The target is a bacterial tail assembly chaperone.

Target sequence: MGITIKPSDLKYKYPKGVVSRDVPKFSGKPDRAPFDRDDLYEILPMLAKVMDELGRDDGSTLHLIEDLMNRDLPRSIVAREEVFDFLVGCTREIIEEQ

Starting nanobody, numbered sequentially along the chain: EVQLVESGGGLVQPGGSLRLSCAASGFKGKGLFMSWVRQAPGKGLEWIGRIVLDYGTDYNPSLESLVTISRDNSKNTLYLQMNSLRAEDTATYYCARALGGGLYDDPIKNLNVWGQGTTVTVSS

Predicted starting complex, target first:
């Protein structure tokens, strides 16, 4: 199941990167390339993939993932696949604790 | 019900090393955000660092070269390894848990479950 996330769905405002396009910077499985935490077009596909992996489509889960990304993502986690794993794993733990 | 119990404190000579343990129990999950904090006699709380499950650690920059935080999820146990200890490292050491975020906010403010502390004295 694919989820479409619009900038207006987001809790935070993110800059557009050097390339101002509506096209996501990656598709499919997150790779080992560095994740740019300040580029809306890196962030949108990441959030969509995390939501899809969780099987969720609700705004509360989306905003929880944004909070984790913006407030808790360790500086040492840089690769897209590592960011993906962090966001999925942490979100699952939080949901299970609630 | 939720409990954090520190152990491993004691007297150690300057230049020595010590590993503190924190046994966690009563959590519904695995305890996602776990931290170490210390308080020297007559001083305020000083955040040492945290671990987020198996994903990574973040340290107080002033302590990063002296400490290592790890955990054993099968034993529900958090560890603090301290090396090259000095007299100013004399303190009560606490483990603590947060339900959510705050790495880039005040990392102590969001800690909602605390252990009783274990005392480390660095003295010749």
């Amino acid at each position: 199941m694919g989820i479409t996330i619009k900038p207006s769905d987001l809790k935070y405002k993110y800059p557009k990167g050097v390339v101002s396009r509506d096209v996501p910077k990656f598709s499919g499985k997150p790779d080992r390339a560095p994740f740019d935490r300040d580029d809306l077009y890196e962030i949108l596909p990441m959030l969509a993939k995390v939501m899809d992996e969780l099987g969720r489509d609700d705004g509360s889960t989306l905003h929880l993932i944004e909070d984790l990304m913006n407030r808790d993502l360790p500086r040492s986690i840089v690769a897209r696949e590592e960011v993906f794993d962090f966001l999925v794993g942490c979100t699952r733990e939080i949901i299970e604790e609630q | 019900e939720v409990q954090l119990v520190e152990s491993g404190g004691g007297l150690v000579q300057p230049g020595g090393s010590l590993r503190l343990s924190c046994a966690a129990s009563g959590f519904k999950g695995k305890g996602l955000f776990m931290s170490w904090v210390r308080q020297a006699p007559g001083k305020g709380l000083e955040w040492i660092g945290r671990i987020v499950l198996d994903y990574g650690t973040d340290y107080n920059p002033s302590l990063e070269s002296l400490v290592t935080i790890s955990r054993d999820n099968s034993k529900n146990t958090l560890y603090l390894q301290m090396n090259s200890l000095r007299a100013e490292d004399t303190a009560t050491y606490y483990c603590a848990r947060a339900l959510g975020g705050g790495l880039y906010d005040d990392p102590i403010k969001n800690l909602n479950v605390w252990g009783q502390g274990t005392t480390v004295t660095v003295s010749s």

All structures and binding outcomes described here are computed predictions, not experimental measurements.

The first step, G29S+L103S+N110G+N112D, ranks lower than the starting nanobody, which remains the parent, the best design so far. The swaps add a small hydroxyl side chain to the binder's CDR1 loop, while CDR3 loses a hydrophobic leucine and gains a flexible glycine and a negative charge. Neither design has a reliable predicted position on the target, so the decline cannot be traced to any contact.

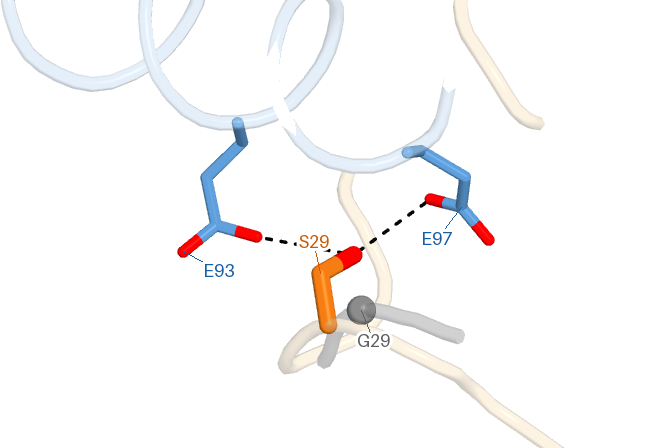
G29S is shown near target Glu93 and Glu97, with the old side chain in gray, the new one in orange and target residues in blue. The close-ups each come from a single predicted structure, whose polar contacts are dashed; some don't hold up in repeat predictions, and the text doesn't count them.

L103Q, a single swap in CDR3, also ranks lower. Glutamine keeps roughly the bulk of leucine but replaces its hydrocarbon tip with a polar amide. Hydrophobic character may therefore be useful at binder position 103, although the placement is too uncertain in both designs to identify a partner on the target.

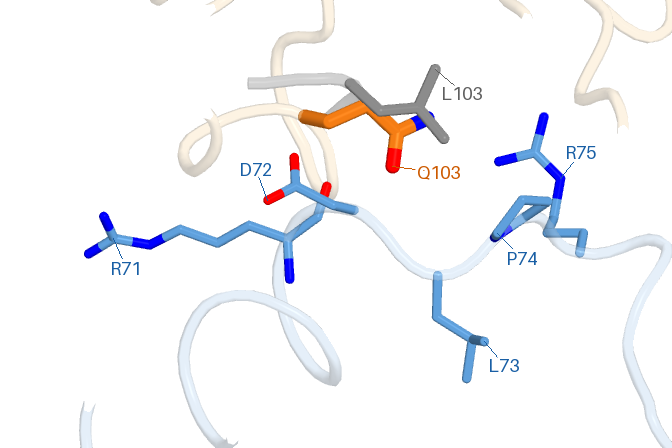
L103Q is shown with the target stretch from Arg71 to Arg75.

With K28R+K30Y+D58M+L99M, the design ranks lower than the parent. CDR1 keeps a positive charge at position 28 and trades another for an aromatic ring at position 30, while methionines replace an acid in CDR2 and a leucine in CDR3. No dependable binding mode emerges, and the effects of the four swaps cannot be separated.

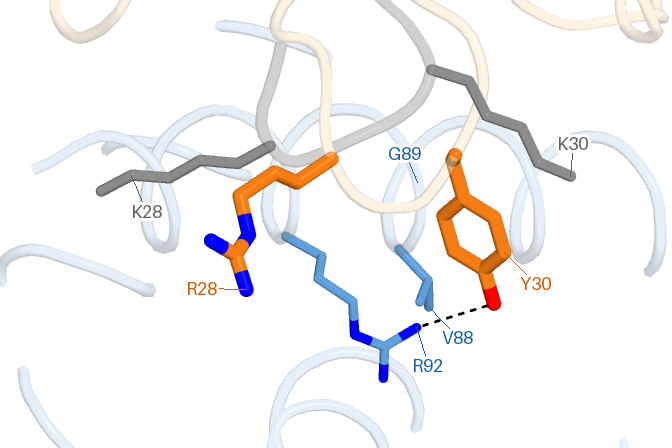
K28R+K30Y is shown near target Val88, Gly89 and Arg92, with the parent superimposed on the variant's pose.

N112D on its own leaves the rank about the same, and the parent is retained. Aspartate has nearly the shape of asparagine, so the swap mainly adds a negative charge near the end of CDR3. The binder's placement is still unresolved, but the result suggests that this swap alone does not account for the decline in the first step.

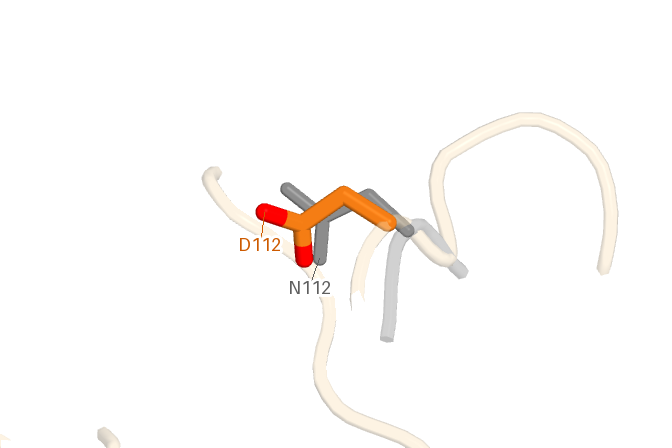
N112D is shown with no target residue close enough to be drawn.

The combination G31N+P107G+K109R+N112D ranks lower. Because N112D is roughly neutral alone, the cost probably involves the other swaps. Two of them alter backbone freedom, removing a glycine from CDR1 and exchanging a rigid proline for glycine in CDR3, while the third preserves a positive charge. There are no trustworthy contacts to distinguish among them.

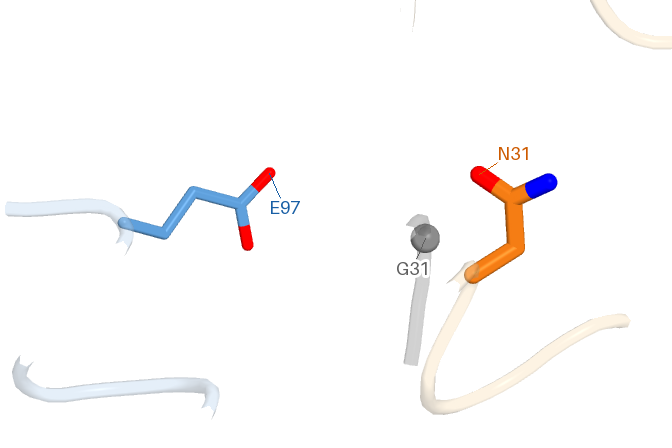
G31N is shown beside target Glu97.

R50S+Y55D+L103I+Y104F likewise ranks below the parent. CDR2 loses a long basic side chain and has an aromatic ring replaced by an acid, making it more negative. The CDR3 swaps are milder, moving a branch point at position 103 and removing a hydroxyl at position 104. The complex is uncertain before and after, which leaves the cause open.

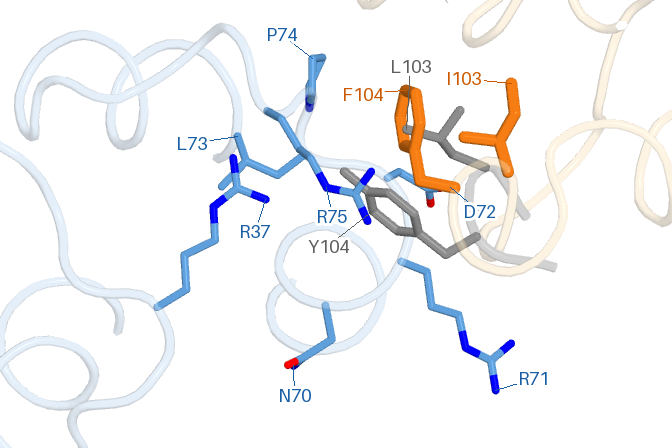
L103I+Y104F is shown with target Arg37 and the stretch from Asn70 to Arg75.

The next step, G31K+V52W, ranks lower. Both swaps add considerable bulk, with a long cationic side chain in CDR1 and a large indole ring in CDR2. Crowding of the loops is conceivable, but neither design docks consistently enough to support that explanation.

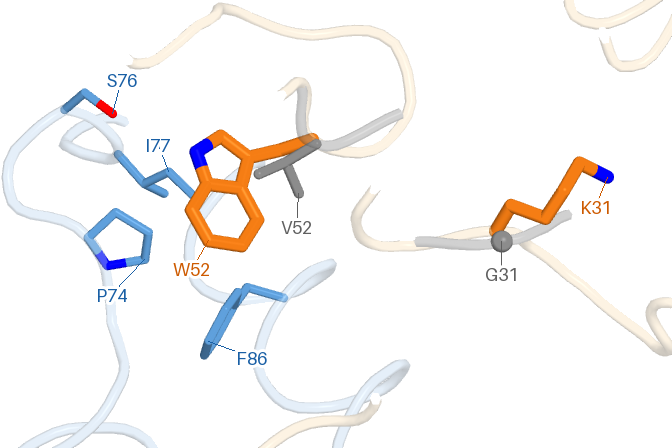
G31K+V52W is shown near target Pro74, Ser76, Ile77 and Phe86, with the parent superimposed on the variant's pose.

For G29S+L32I+L103S+L111M, the rank is again lower. The swaps at binder positions 32 and 111 preserve hydrophobic character, while the two serines repeat those of the first step. Losing Leu103 is a plausible contributor given the L103Q result, but it is not isolated here and the interface remains undefined.

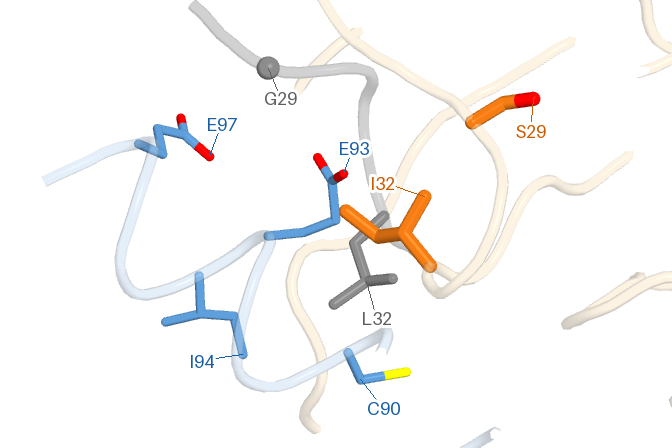
G29S+L32I is shown with target Cys90, Glu93, Ile94 and Glu97.

L103D+Y104D ranks lower as well. Two adjacent large side chains in CDR3 become short carboxylates, which offer less surface for packing and are costly to bury. That chemistry could explain the decline, though there is no reliable complex against which to check it.

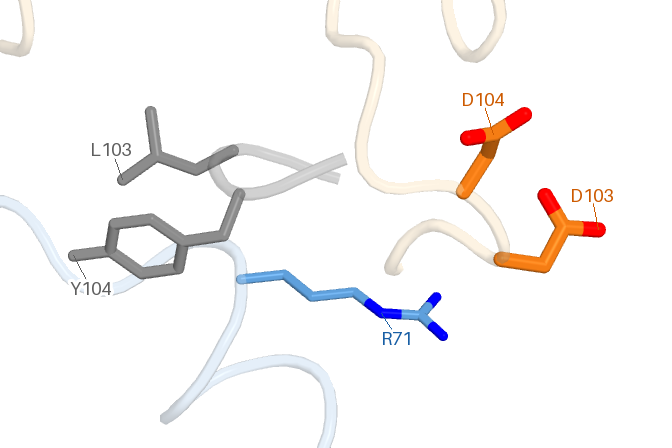
L103D+Y104D is shown near target Arg71, with the parent superimposed on the variant's pose.

L32V+D58E ranks about level with the parent and is not carried forward. The pair shortens a hydrophobic side chain in CDR1 by one carbon and lengthens an acidic one in CDR2 by the same amount. These conservative changes appear to be tolerated together, but they leave the binder without a settled position on the target.

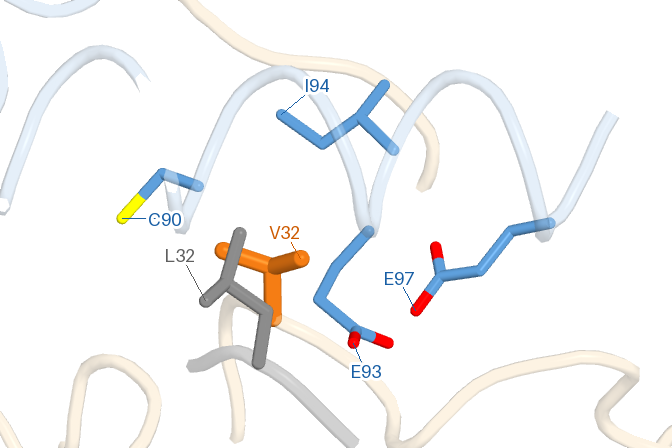
L32V is shown with target Cys90, Glu93, Ile94 and Glu97.

Combining G29S+G31N+L103S+L111M gives a design that ranks lower. Two CDR1 glycines acquire polar side chains, and two CDR3 leucines give way to serine and methionine. Each swap has already appeared in a lower-ranking combination, but none has been tested alone, and the placement is again too doubtful to assign a cause.

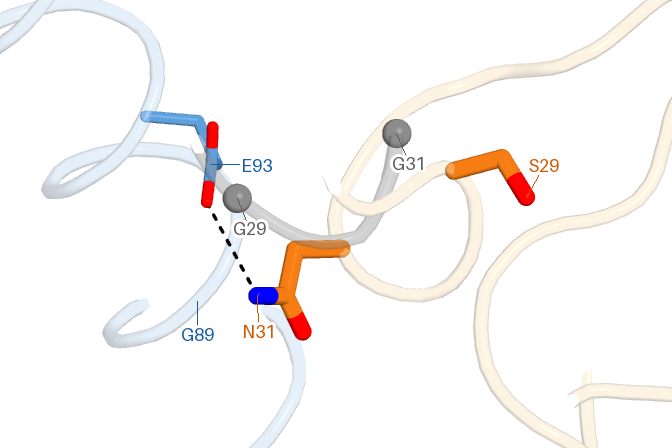
G29S+G31N is shown near target Gly89 and Glu93, with the parent superimposed on the variant's pose.

R97Y+G100L ranks far higher and becomes the new parent. The binder now adopts a defined position on the target, yet both new CDR3 side chains make only marginal contact. Binder Tyr97 grazes target Glu97, and binder Leu100 just reaches the hydrophobic target residues Leu64 and Ile94.

Such light contacts do not by themselves explain so large a gain. One possibility is that replacing a charged residue at the base of CDR3 and a flexible glycine within it favors a loop shape that lets neighboring residues engage. In this complex, the backbones of binder Gly102 and Leu103 hydrogen-bond to target Asp72, and that of binder Tyr104 pairs with the backbone of target Arg71. The two swaps arrive together, so the gain belongs to the pair.

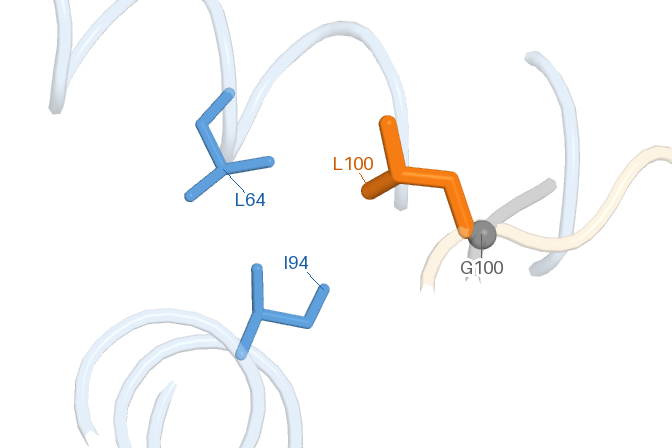
G100L is shown with target Leu64 and Ile94.

On this parent, G102E ranks higher and is kept. The glycine in CDR3 offers only a backbone hydrogen bond to target Asp72. Glutamate preserves that bond and adds a side chain that lies against target Arg71 and forms a salt bridge with it. Its length and negative charge suit an arginine, which presents both an aliphatic stem and a positive tip.

The surrounding contacts also shift. Binder Leu100 now packs against target Arg71, and the backbone of binder Gly101 hydrogen-bonds to the same residue. In exchange, binder Leu103 loses its backbone bond to target Asp72, and binder Tyr104 loses both its backbone pairing with Arg71 and its packing against Asp72. The net gain probably reflects the salt bridge together with this regrouping of the loop around the arginine.

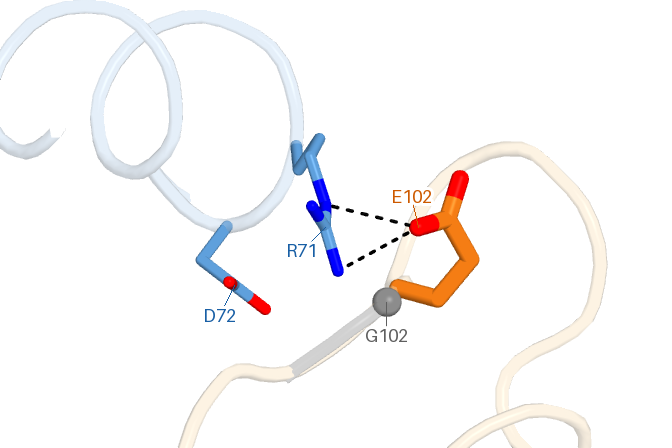
G102E is shown with target Arg71 and Asp72.

F33W ranks lower and is discarded. In the parent, Phe33 of CDR1 rests against target Leu68 and Asp72. Tryptophan keeps the contact with Asp72 but loses the hydrophobic one with Leu68, and a backbone hydrogen bond from binder Gly31 to target Glu93 also disappears. The larger ring seems to fit this site less well and may displace the adjoining part of CDR1.

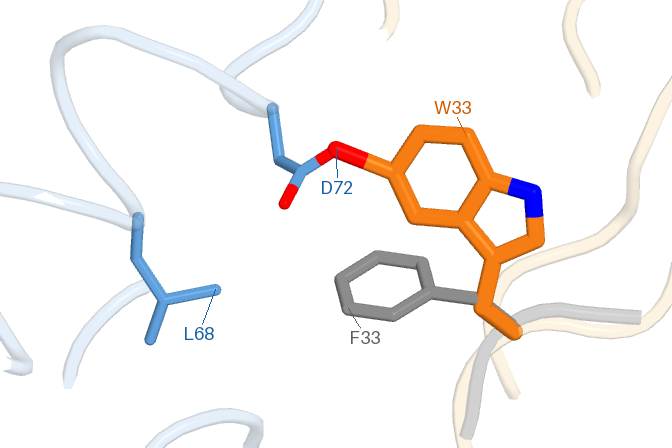
F33W is shown with target Leu68 and Asp72.

With G29R+D54G+Y55F+N110A, the design ranks higher, and all four swaps pass into the parent. In CDR1, Arg29 retains the backbone hydrogen bond that glycine makes to target Glu97, while adding salt bridges to target Glu93 and Glu96 and packing against the latter. A long positive side chain is a natural match for this acidic helix face. In CDR2, Phe55 keeps the tyrosine's contacts with target Asp85, Phe86 and Cys90 and also reaches Gly89, where the absence of a side chain can let a ring lie close to the helix.

The other two swaps show little direct involvement. Binder position 54 has no persistent target contact as either aspartate or glycine, and position 110 only brushes target Arg71 before and after. The backbones of binder Lys30 and Gly31 lose their hydrogen bonds to target Glu93. The new salt bridges and ring contact plausibly outweigh those losses, but no swap is isolated, and effects on loop shape remain possible.

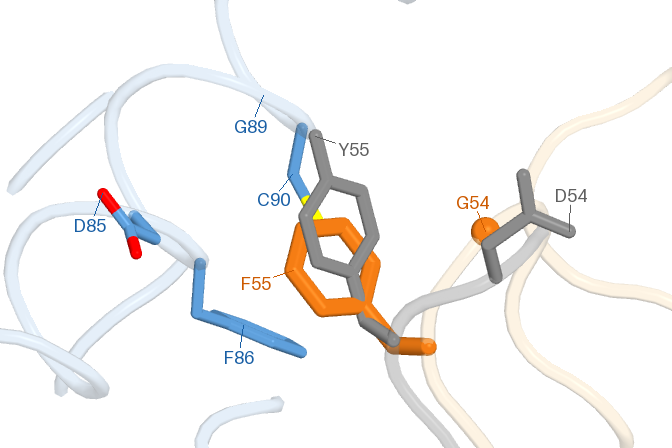
D54G+Y55F is shown with target Asp85, Phe86, Gly89 and Cys90.

D58T+E102R ranks far lower than the parent. Before the swaps, binder Asp58 in CDR2 contacts target Pro74, and binder Glu102 holds target Arg71 through packing and a salt bridge while its backbone bonds to Asp72. Afterward, the binder can no longer be placed reliably. The charge reversal would set one arginine beside another and is the likelier cause, although a contribution from D58T cannot be excluded.

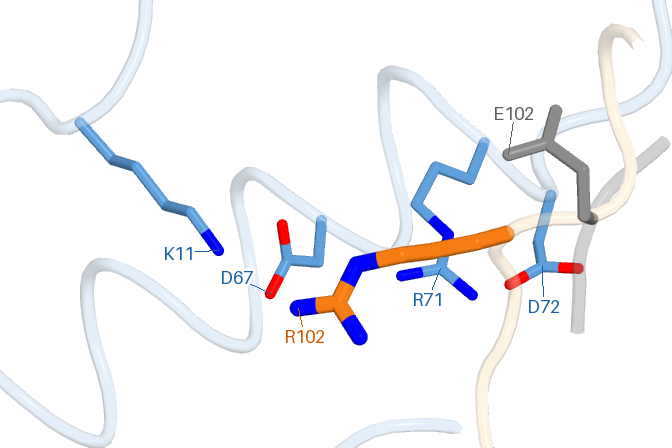
E102R is shown near target Lys11, Asp67, Arg71 and Asp72, with the variant superimposed on the parent's pose.

The set F55V+G101Y+E102Y+Y104D also ranks far lower, leaving the parent unchanged. All four positions take part in the parent's interface. Binder Phe55 lies on the target helix, Gly101 makes backbone hydrogen bonds to target Arg71 and Asp72, and Glu102 supplies the salt bridge to Arg71. Binder Tyr104 packs against target Arg71, Leu73 and Arg75, and it hydrogen-bonds to Arg37 and to the backbones of Leu73 and Arg75.

The variant removes two contacting rings and the acid at position 102, and it puts a bulky side chain where the backbone approaches the target. It has no dependable binding mode. Several disruptions probably add up, and their shares are unknown.

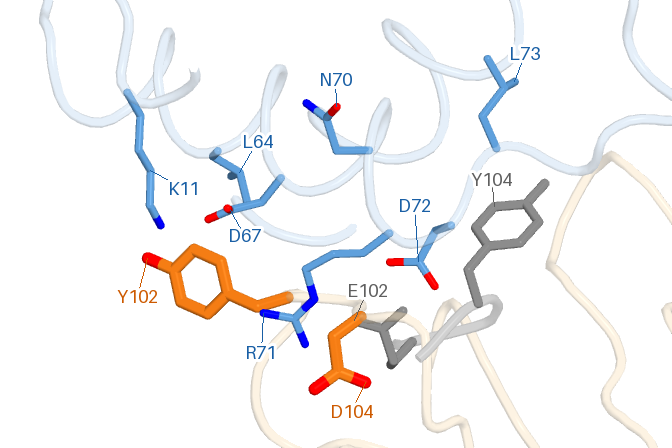
E102Y+Y104D is shown near target residues including Asp67, Asn70, Arg71, Asp72 and Leu73, with the variant superimposed on the parent's pose.

E102G, which restores the original residue at that position, ranks far lower and is not kept. The backbone hydrogen bond to target Asp72 survives, but the salt bridge and side-chain packing with target Arg71 are gone. Binder Leu100 also stops packing against Arg71, and binder Gly101 loses its backbone bond to it. Binder Leu103 gains a backbone bond and packing with Asp72, and binder Tyr104 recovers its backbone pairing with Arg71, but these evidently do not compensate. This single swap largely reverses the contact changes seen with G102E, supporting the inference that the glutamate organizes CDR3 around the target arginine.

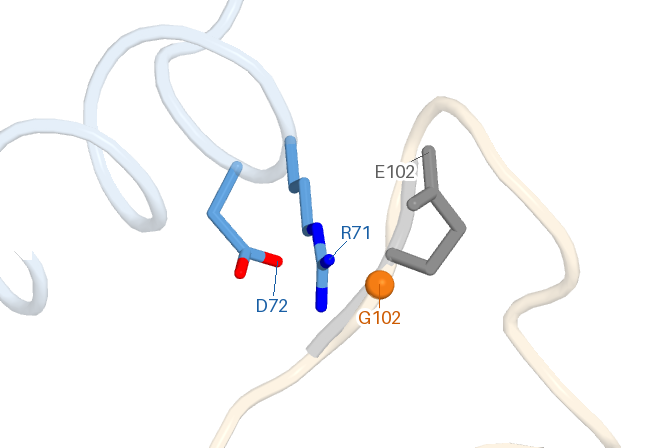
E102G is shown with target Arg71 and Asp72.

The best design overall carries G29R+D54G+Y55F+R97Y+G100L+G102E+N110A. It ranks far higher than the starting nanobody, and its interface is predicted with moderate confidence.

Final sequence: EVQLVESGGGLVQPGGSLRLSCAASGFKRKGLFMSWVRQAPGKGLEWIGRIVLGFGTDYNPSLESLVTISRDNSKNTLYLQMNSLRAEDTATYYCAYALLGELYDDPIKALNVWGQGTTVTVSS

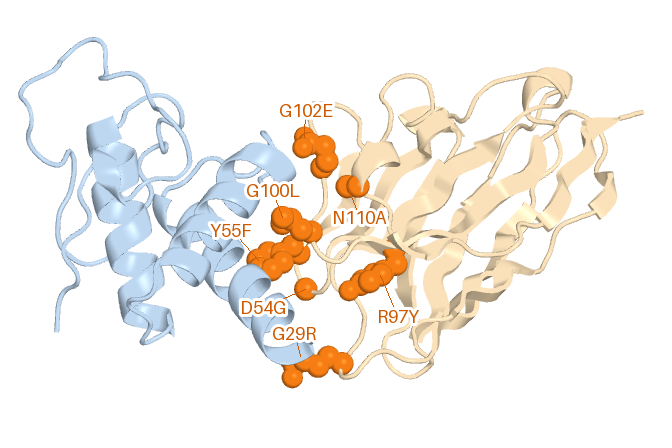
The whole final complex is shown with the target in pale blue, the binder in pale orange and the side chains that differ from the start as orange spheres.

The predictions favor a binder that engages two parts of this target. The first, from target Arg71 to Arg75, is held mainly by CDR3. The best-supported preference is glutamate at binder position 102, opposite Arg71, flanked by a hydrophobic Leu100, a Gly101 whose backbone can approach closely, Leu103 against target Pro74, and a Tyr104 that both packs and hydrogen-bonds. Tyr97 and Leu100 are favored as a pair. From the other loops, binder Arg50 forms a salt bridge with target Asp72, Asp58 contacts Pro74, and Phe33 covers Leu68 and Asp72.

The second part is the target helix from Asp85 to Glu97. Here the favored design places a phenyl ring at binder position 55 over target Phe86, Gly89 and Cys90, and an arginine at position 29 beside Glu93 and Glu96, although these two are tested only as part of one combination. Binder Phe27, Leu32, Leu53 and Leu99 supply nonpolar packing along the helix, and Lys28 contacts its end.

The predictions argue against glycine at position 102, tryptophan at position 33 and, in the starting background, glutamine at position 103. On the weaker evidence of combined swaps, they also disfavor a positive or aromatic residue at 102, added bulk at 101, and loss of the aromatic rings at 55 and 104.